Biochemist: How does a small helical binder grip a surface where hydrophobic side chains lie among charged ones that water already solvates well? The site belongs to a CS domain-containing protein from Aphanomyces astaci.

The target sequence is: MPLTPQFTWEEDVSSIALRVPLKGASRKDVDIYVADLVVKVNFKPYVLLVDLHAAVEPENTTVTITNGVVVLVAQKHERRVWKQLGFDGTKADCLARRKASMARKEAYEQKQSEARKDLKYRNEKQTLRDQMSLDELERQRLDDLKATEKQREEVLFFS

The starting minibinder is: MKEFIEDLREVVRYFEGKPIDYEEALIEFEFAFSKYRRRTGKGSAEERRRVLAWFLRLLEEAQ

This is the structural model for those sequences.
Amino acid sequence: MPLTPQFTWEEDVSSIALRVPLKGASRKDVDIYVADLVVKVNFKPYVLLVDLHAAVEPENTTVTITNGVVVLVAQKHERRVWKQLGFDGTKADCLARRKASMARKEAYEQKQSEARKDLKYRNEKQTLRDQMSLDELERQRLDDLKATEKQREEVLFFS
Amino acid sequence: MKEFIEDLREVVRYFEGKPIDYEEALIEFEFAFSKYRRRTGKGSAEERRRVLAWFLRLLEEAQ
């Protein structure tokens, strides 16, 4: 059974900050998951899982770990004071909300990954075409030099 | 991938001999898959689909 760590949090109109003291924590051993409505800090045997009161922007979230304290700062999607960190609902509501948040994160990351892969593939194909074109131009240049040298030899022979 | 598979085997062991909460199991799958992507930079849609099918089969077989 995982243990729930002690933590503190604070907010302003635009952001939240979460501080989790985890003795011995380093970046190697800590896993941090951030989606628009979900934060999970995992450092065995400790797990902190928060269903957030309202949406944050996962791409604008910073995490630092200093002297065994994990500090997570997330930017709110809507500028307002929450007055509470967590969403208050039934277990079923929290699970559905969490599932949807995680699904949105996965879909976004998959779409971004496919876009980068397509761009990389197109760039690699263009580089190969450029290299093949340069090789063909060099072959033509060598053929031109051979033809020029043959013509020059013929002029000298009759002279 | 070794760490990802082991994370999923731990979820299967948790449900061994118990009624399976598939919604909870799928949430644990997504946490593990996200960790795998962060740690390796891998994790295609095809890879996700293959491992998920394997994971669901293991859950059923643990009954």

Structural biologist: Any contact has to repay the cost of displacing that water. However plausible they sound, the structures and binding effects here are all computed, not measured.

Biochemist: Does the binder's S34F variant gain or lose affinity compared with the start?

Structural biologist: It is predicted to lose a great deal. S34, on the binder's second helix, rests against target Y33, and with phenylalanine there the binder cannot be placed reliably. The ring may be too bulky for that space. The start remains our working design.

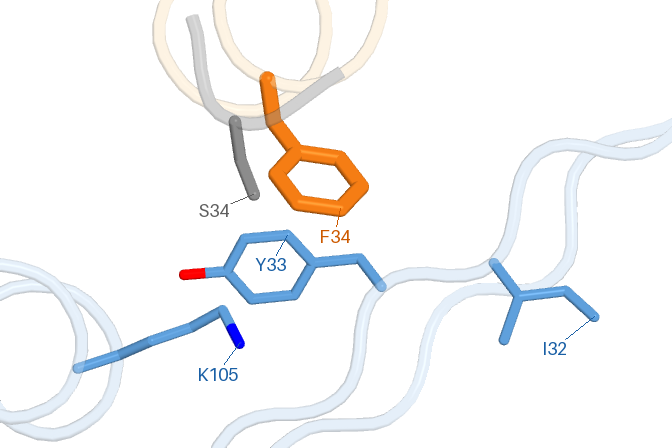
S34F near target I32, Y33 and K105, with the old side chain gray, the new one orange and target residues blue. Here and below, any dashes link polar atoms that lie close in one sampled model; a bond that most other predictions lack is treated as absent in the text.

Biochemist: Does I27Q reduce affinity?

Structural biologist: No, predicted affinity seems steady. I27, also on helix 2, lies against target R98 and M102. Glutamine instead hydrogen-bonds to target R98 and the L95 backbone, while binder E24 gains a salt bridge to target K91. Polar bonds may compensate for lost packing, but we keep isoleucine.

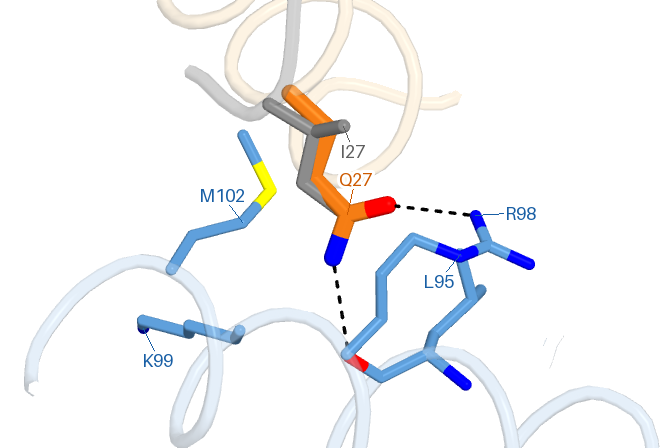
I27Q with target L95, R98, K99 and M102.

Biochemist: With R37K+R48Y, is binding tightened or loosened?

Structural biologist: Tightened, by the look of the prediction. The binder shifts, and position 37 trades a salt bridge with target E109 for one with E106. On helix 3, R48 only grazes target E106, and tyrosine finds no lasting partner. Neither substitution can be credited alone, and both enter the working design.

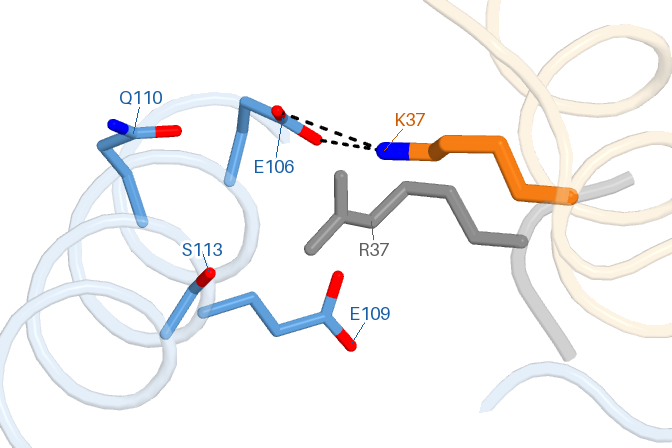
R37K with target E106, E109, Q110 and S113.

Biochemist: Would I27F+K37F compromise the binder's hold?

Structural biologist: Yes, severely, according to the prediction. I27 nestles against target L95, R98 and M102, and K37 pairs with target E106. With both rings, no dependable arrangement emerges. Crowding or the lost charge could be responsible, and we adopt neither substitution.

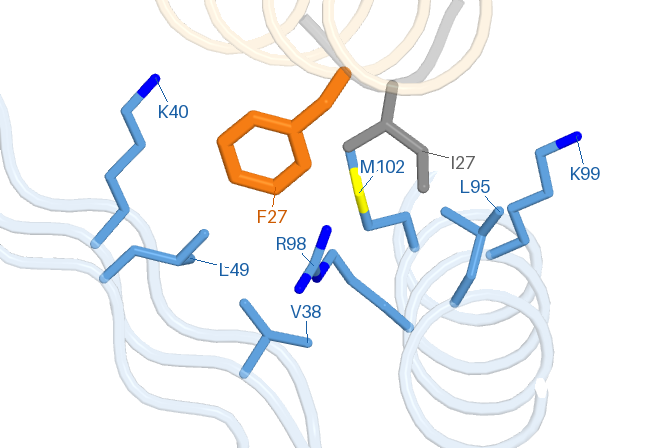
I27F with target residues including L95, R98 and M102.

Biochemist: Up, down or flat: binding after E28Y+F31D?

Structural biologist: Far down, as modelled, with no trustworthy placement. Binder E28 normally pairs with target K40, while F31 sits among target Y33, V38, K40, L49 and M102. Burying aspartate in that largely hydrophobic pocket should be costly, though losing the salt bridge may contribute. The working design stands.

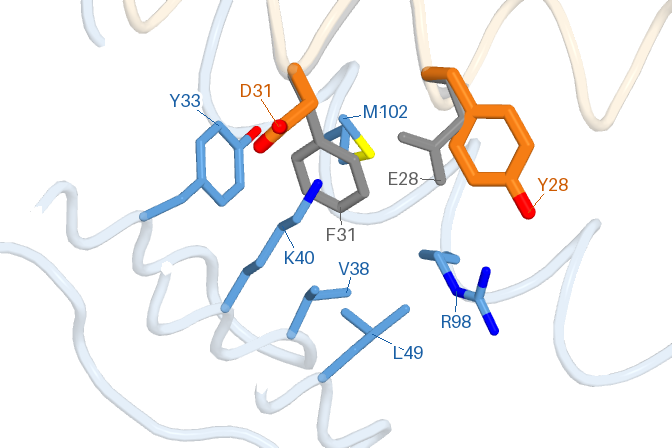
E28Y+F31D laid onto the earlier pose, with target residues including Y33, K40 and M102.

Biochemist: Is the E30M variant a stronger binder?

Structural biologist: Yes, it is predicted to be stronger. Glutamate hardly reaches target M102, whereas methionine settles against both M102 and A103. A flexible, nonpolar chain probably suits that patch better than a carboxylate. Binder E23 and L26 also gain contacts with target K99, and binder F33 with target E106. We carry M30 forward.

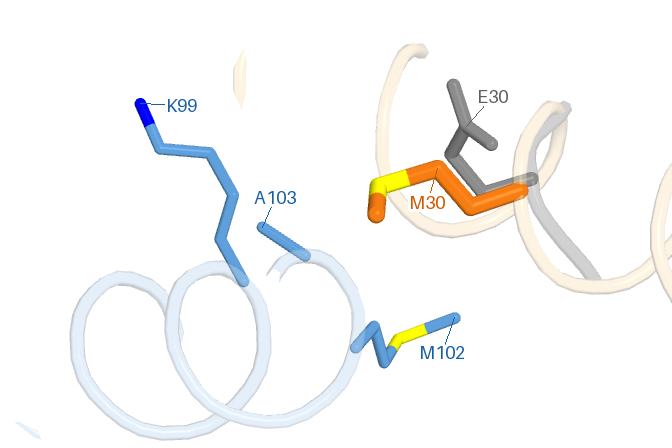
E30M with target K99, M102 and A103.

Biochemist: Does F31H+S34Y gain or lose affinity against that working design?

Structural biologist: It loses heavily in the prediction, leaving the bound arrangement uncertain. Histidine is more polar than the pocket-filling F31, and tyrosine adds bulk where S34 meets target Y33. That echoes S34F, but either substitution could do the damage. Both are dropped.

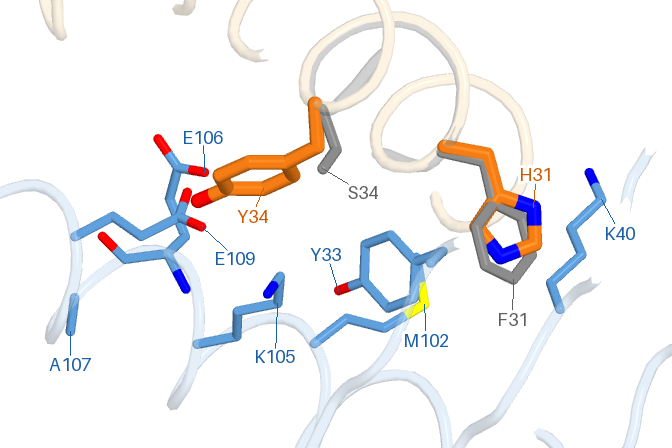
F31H+S34Y laid onto the earlier pose, with target residues including Y33, M102 and K105.

Biochemist: Does V12A+L56I reduce affinity?

Structural biologist: No, computed affinity seems unchanged. These positions, on binder helices 1 and 3, make no persistent contact with the target before or after, which probably explains the tolerance. We retain V12 and L56.

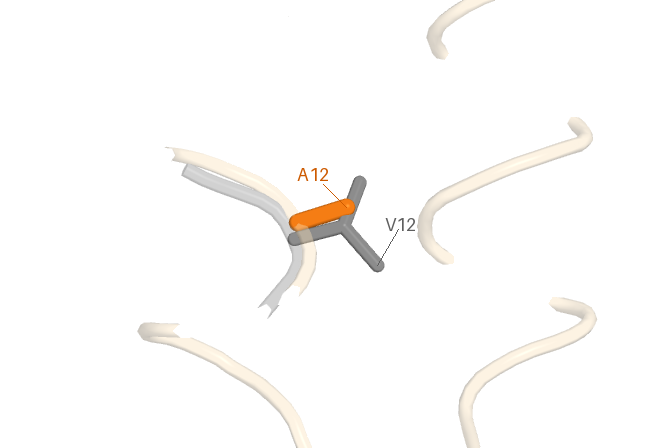
V12A, with no target residue close enough to draw.

Biochemist: Does F4L+Y48R tighten or loosen binding?

Structural biologist: It tightens it, judging by the model. Y48 only brushes target E106, but the restored arginine forms a salt bridge with it. Binder M30 also reaches that glutamate, while binder F33 and K37 let go of it. Position 4 has no stable target contact either way, so arginine is the more obvious explanation, though it isn't isolated. Both join the working design.

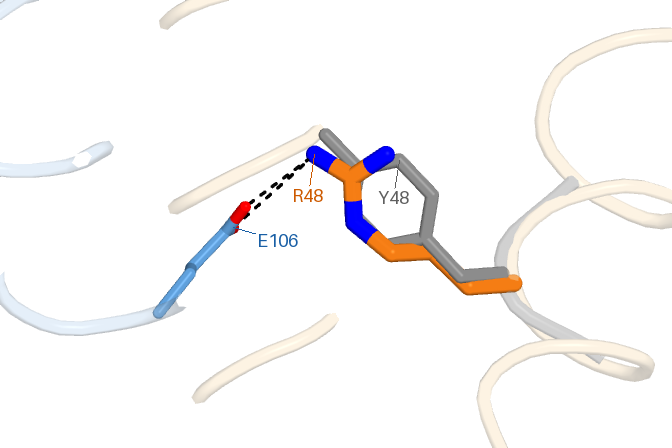
Y48R with target E106, the old binder laid onto the new pose.

Biochemist: Would P19E be likely to compromise the hold?

Structural biologist: Unlikely; the predicted hold stays about the same. Neither residue in this binder loop engages the target. Binder E24 loses its contact with target L95, apparently at little cost. We keep proline.

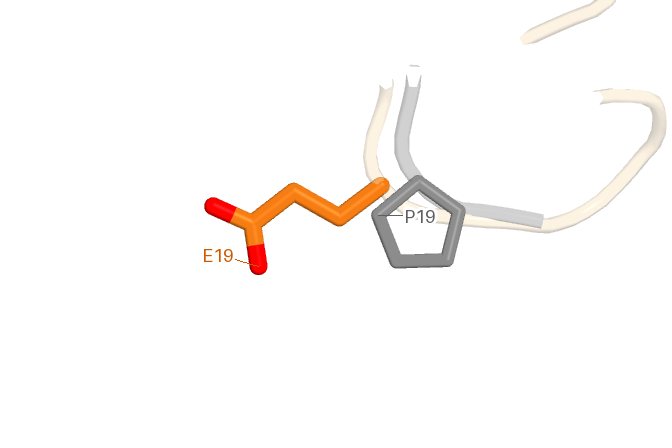
P19E, with no target residue near enough to show.

Biochemist: After M30H+E46S, is binding up, down or flat?

Structural biologist: Sharply down in the prediction, with no reliable docking. M30 lies along target M102, A103 and E106, whereas binder E46 has no regular target partner. I suspect a rigid, polar histidine cannot reproduce methionine's fit. Neither substitution stays.

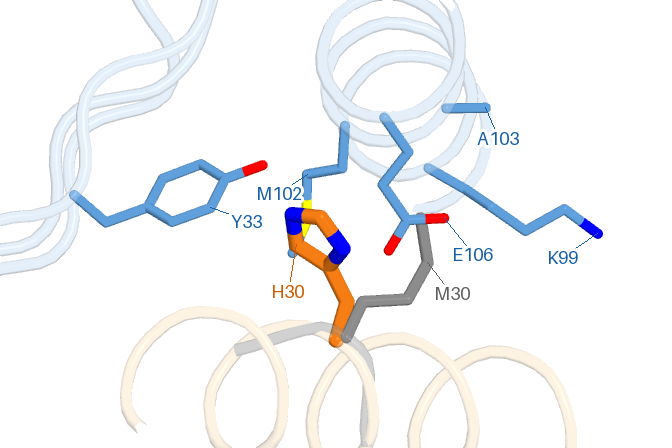
M30H laid onto the earlier pose, with target residues including M102, A103 and E106.

Biochemist: Is E23F+F31Y a stronger binder?

Structural biologist: No, it is expected to be much weaker, and its position is unresolved. Tyrosine adds only a hydroxyl to F31, but the pocket may lack room or a hydrogen-bond partner for it. E23, which leans on target L95, also becomes bulkier, so the blame is uncertain. We keep the working design.

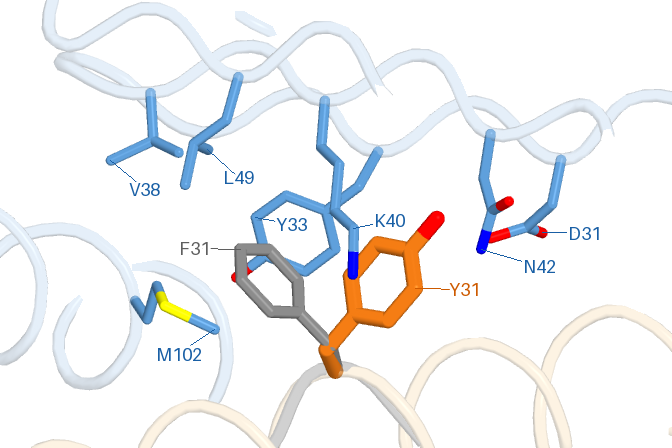
F31Y laid onto the earlier pose, with target residues including Y33, V38, K40 and L49.

Biochemist: Does M30H+W54Y gain or lose affinity?

Structural biologist: It loses a lot of predicted affinity, and no convincing complex forms. Binder W54 has no sustained target contact, while M30 covers the patch around target M102. Histidine has now fared badly with different companions, which strengthens the suspicion without isolating it. Both substitutions are set aside.

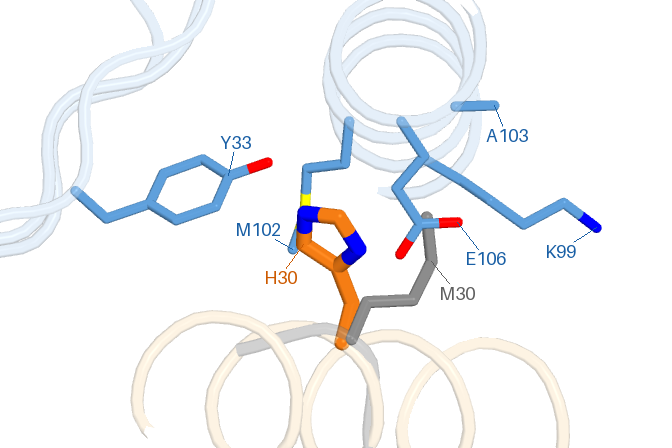
M30H overlaid on the earlier pose, beside target Y33, K99, M102, A103 and E106.

Biochemist: Does M1F+L26P reduce affinity?

Structural biologist: Yes, modelled affinity seems to fall steeply. Position 1 stays out of the interface, but proline loses L26's contact with target K99. Binder I27 also leaves K99, and M30 leaves target M102 and A103, despite new polar contacts elsewhere. Proline lacks a backbone amide hydrogen and may distort helix 2. We take neither.

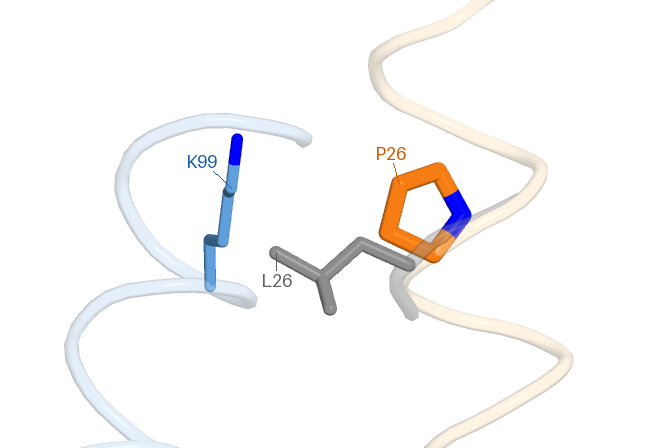
L26P with target K99.

Biochemist: With E24V+R48Y, is binding tightened or loosened?

Structural biologist: Loosened, going by the prediction. Valine still touches target L95 but loses E24's salt bridge to target K91. Tyrosine rests on target E106 without arginine's charge pairing, and binder M30 loses that glutamate. Since R48Y earlier appears in an improved variant, its cost may depend on context. We keep E24 and R48.

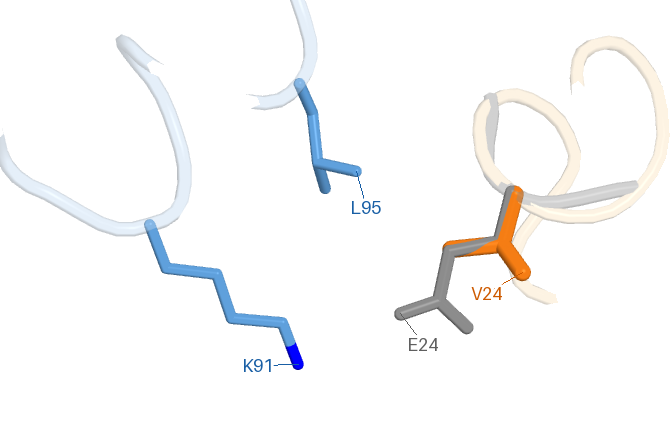
E24V with target K91 and L95.

Biochemist: Would R48D+R49L compromise the hold?

Structural biologist: Yes, it is expected to weaken. Aspartate puts a negative charge beside target E106, plausibly turning attraction into repulsion, while position 49 stays disengaged. Binder M30 loses target A103 and E106, and K37 loses its current salt bridge to target E109. Polar contacts gained elsewhere don't appear to compensate, so the working design stands.

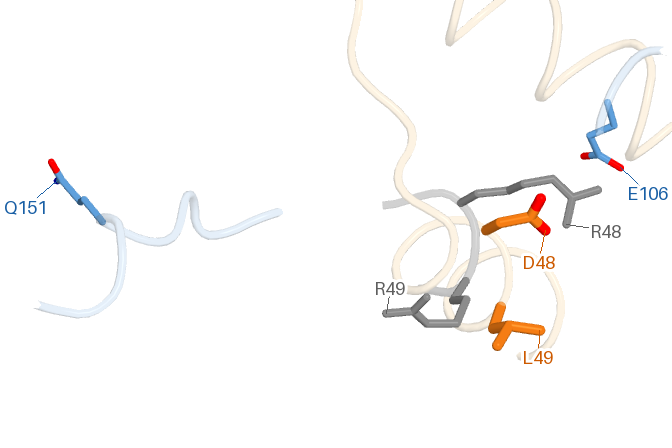
R48D+R49L with target E106 and Q151.

Biochemist: Up, down or flat after I27T+K37I?

Structural biologist: Far down, as computed. I27 spans target L95, R98, K99 and M102, but the smaller threonine retains only M102. Isoleucine at 37 merely skims target E109 and Q110, with no salt bridge. The binder shifts, gaining some contacts but separating its E24 from target K91 and L95. Either substitution could be responsible, and neither is kept.

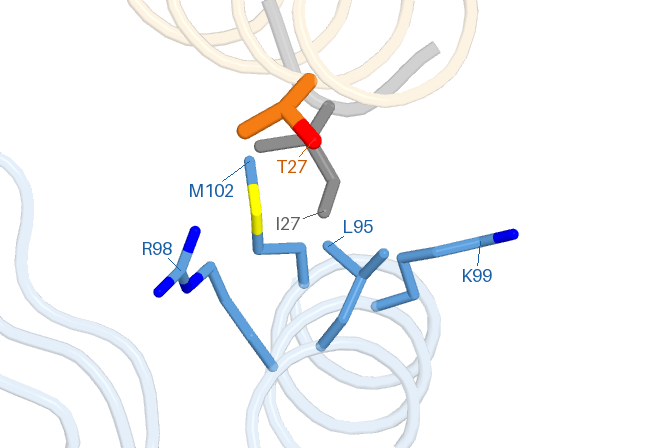
I27T with target L95, R98, K99 and M102.

Biochemist: Is K35E+W54H a stronger binder?

Structural biologist: No, it is predicted to be far weaker, with no settled binding mode. K35 lies against target D31, so glutamate would bring like charges together. Histidine at 54 might separately disturb the binder's fold. We leave both behind.

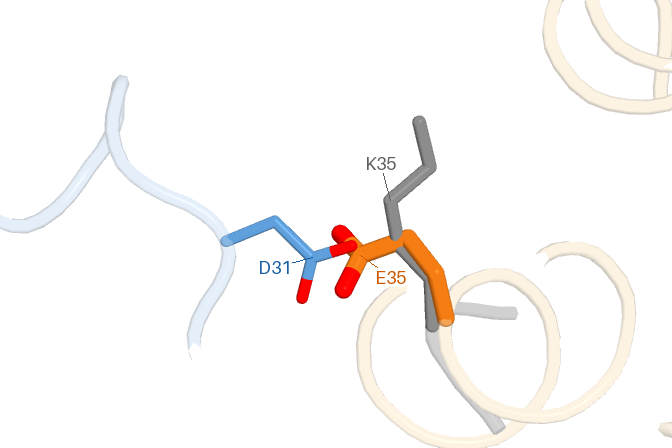
K35E with target D31.

Biochemist: Does W54F gain or lose affinity?

Structural biologist: Neither; predicted affinity is conserved. Neither ring holds a steady contact with the target. Tryptophan thus seems dispensable, although that doesn't clear the more polar tyrosine or histidine. W54 stays.

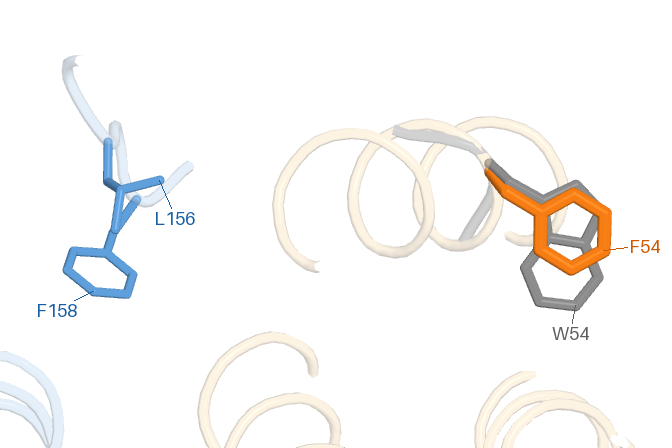
W54F with target L156 and F158.

Biochemist: Which design comes out best overall?

Structural biologist: The one carrying F4L+E30M+R37K, with position 48 back to arginine. It is predicted to bind far better than the start, through a confidently modelled interface.

Its sequence is: MKELIEDLREVVRYFEGKPIDYEEALIEFMFAFSKYKRRTGKGSAEERRRVLAWFLRLLEEAQ

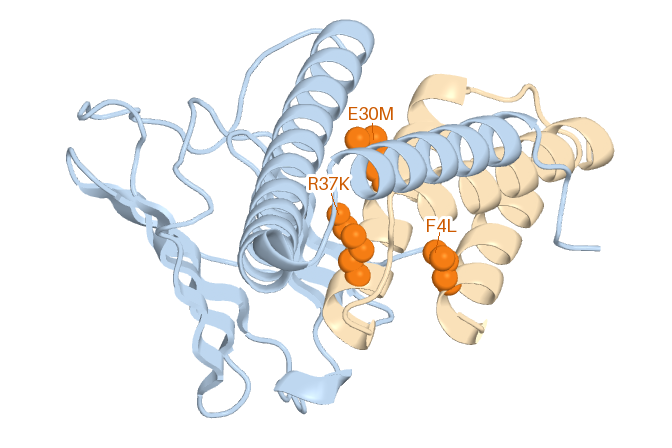
The final complex, with the target pale blue, the binder pale orange and the side chains of F4L+E30M+R37K as orange spheres.

Biochemist: So what does this target want from a binder?

Structural biologist: The predictions favor a helix with a nonpolar central face. Binder F31 fills the pocket of target Y33, V38, K40, L49 and M102, and binder M30, the only improvement isolated by a single substitution, covers target M102 and A103. Binder L26 and I27 lie along the same target helix, though glutamine serves about as well at 27. A small residue seems to suit position 34, against target Y33.

Around that face, the predictions favor complementary charges: binder E24 by target K91, binder K35 and R38 by target D31, binder K37 by target E109, and binder R48 by target E106. They argue against bulk at 34 and, less certainly because those substitutions come in pairs, against proline within helix 2, phenylalanine or threonine at 27, histidine at 30, more polar residues at 31, hydrophobic residues at 37, and acids at 35 or 48.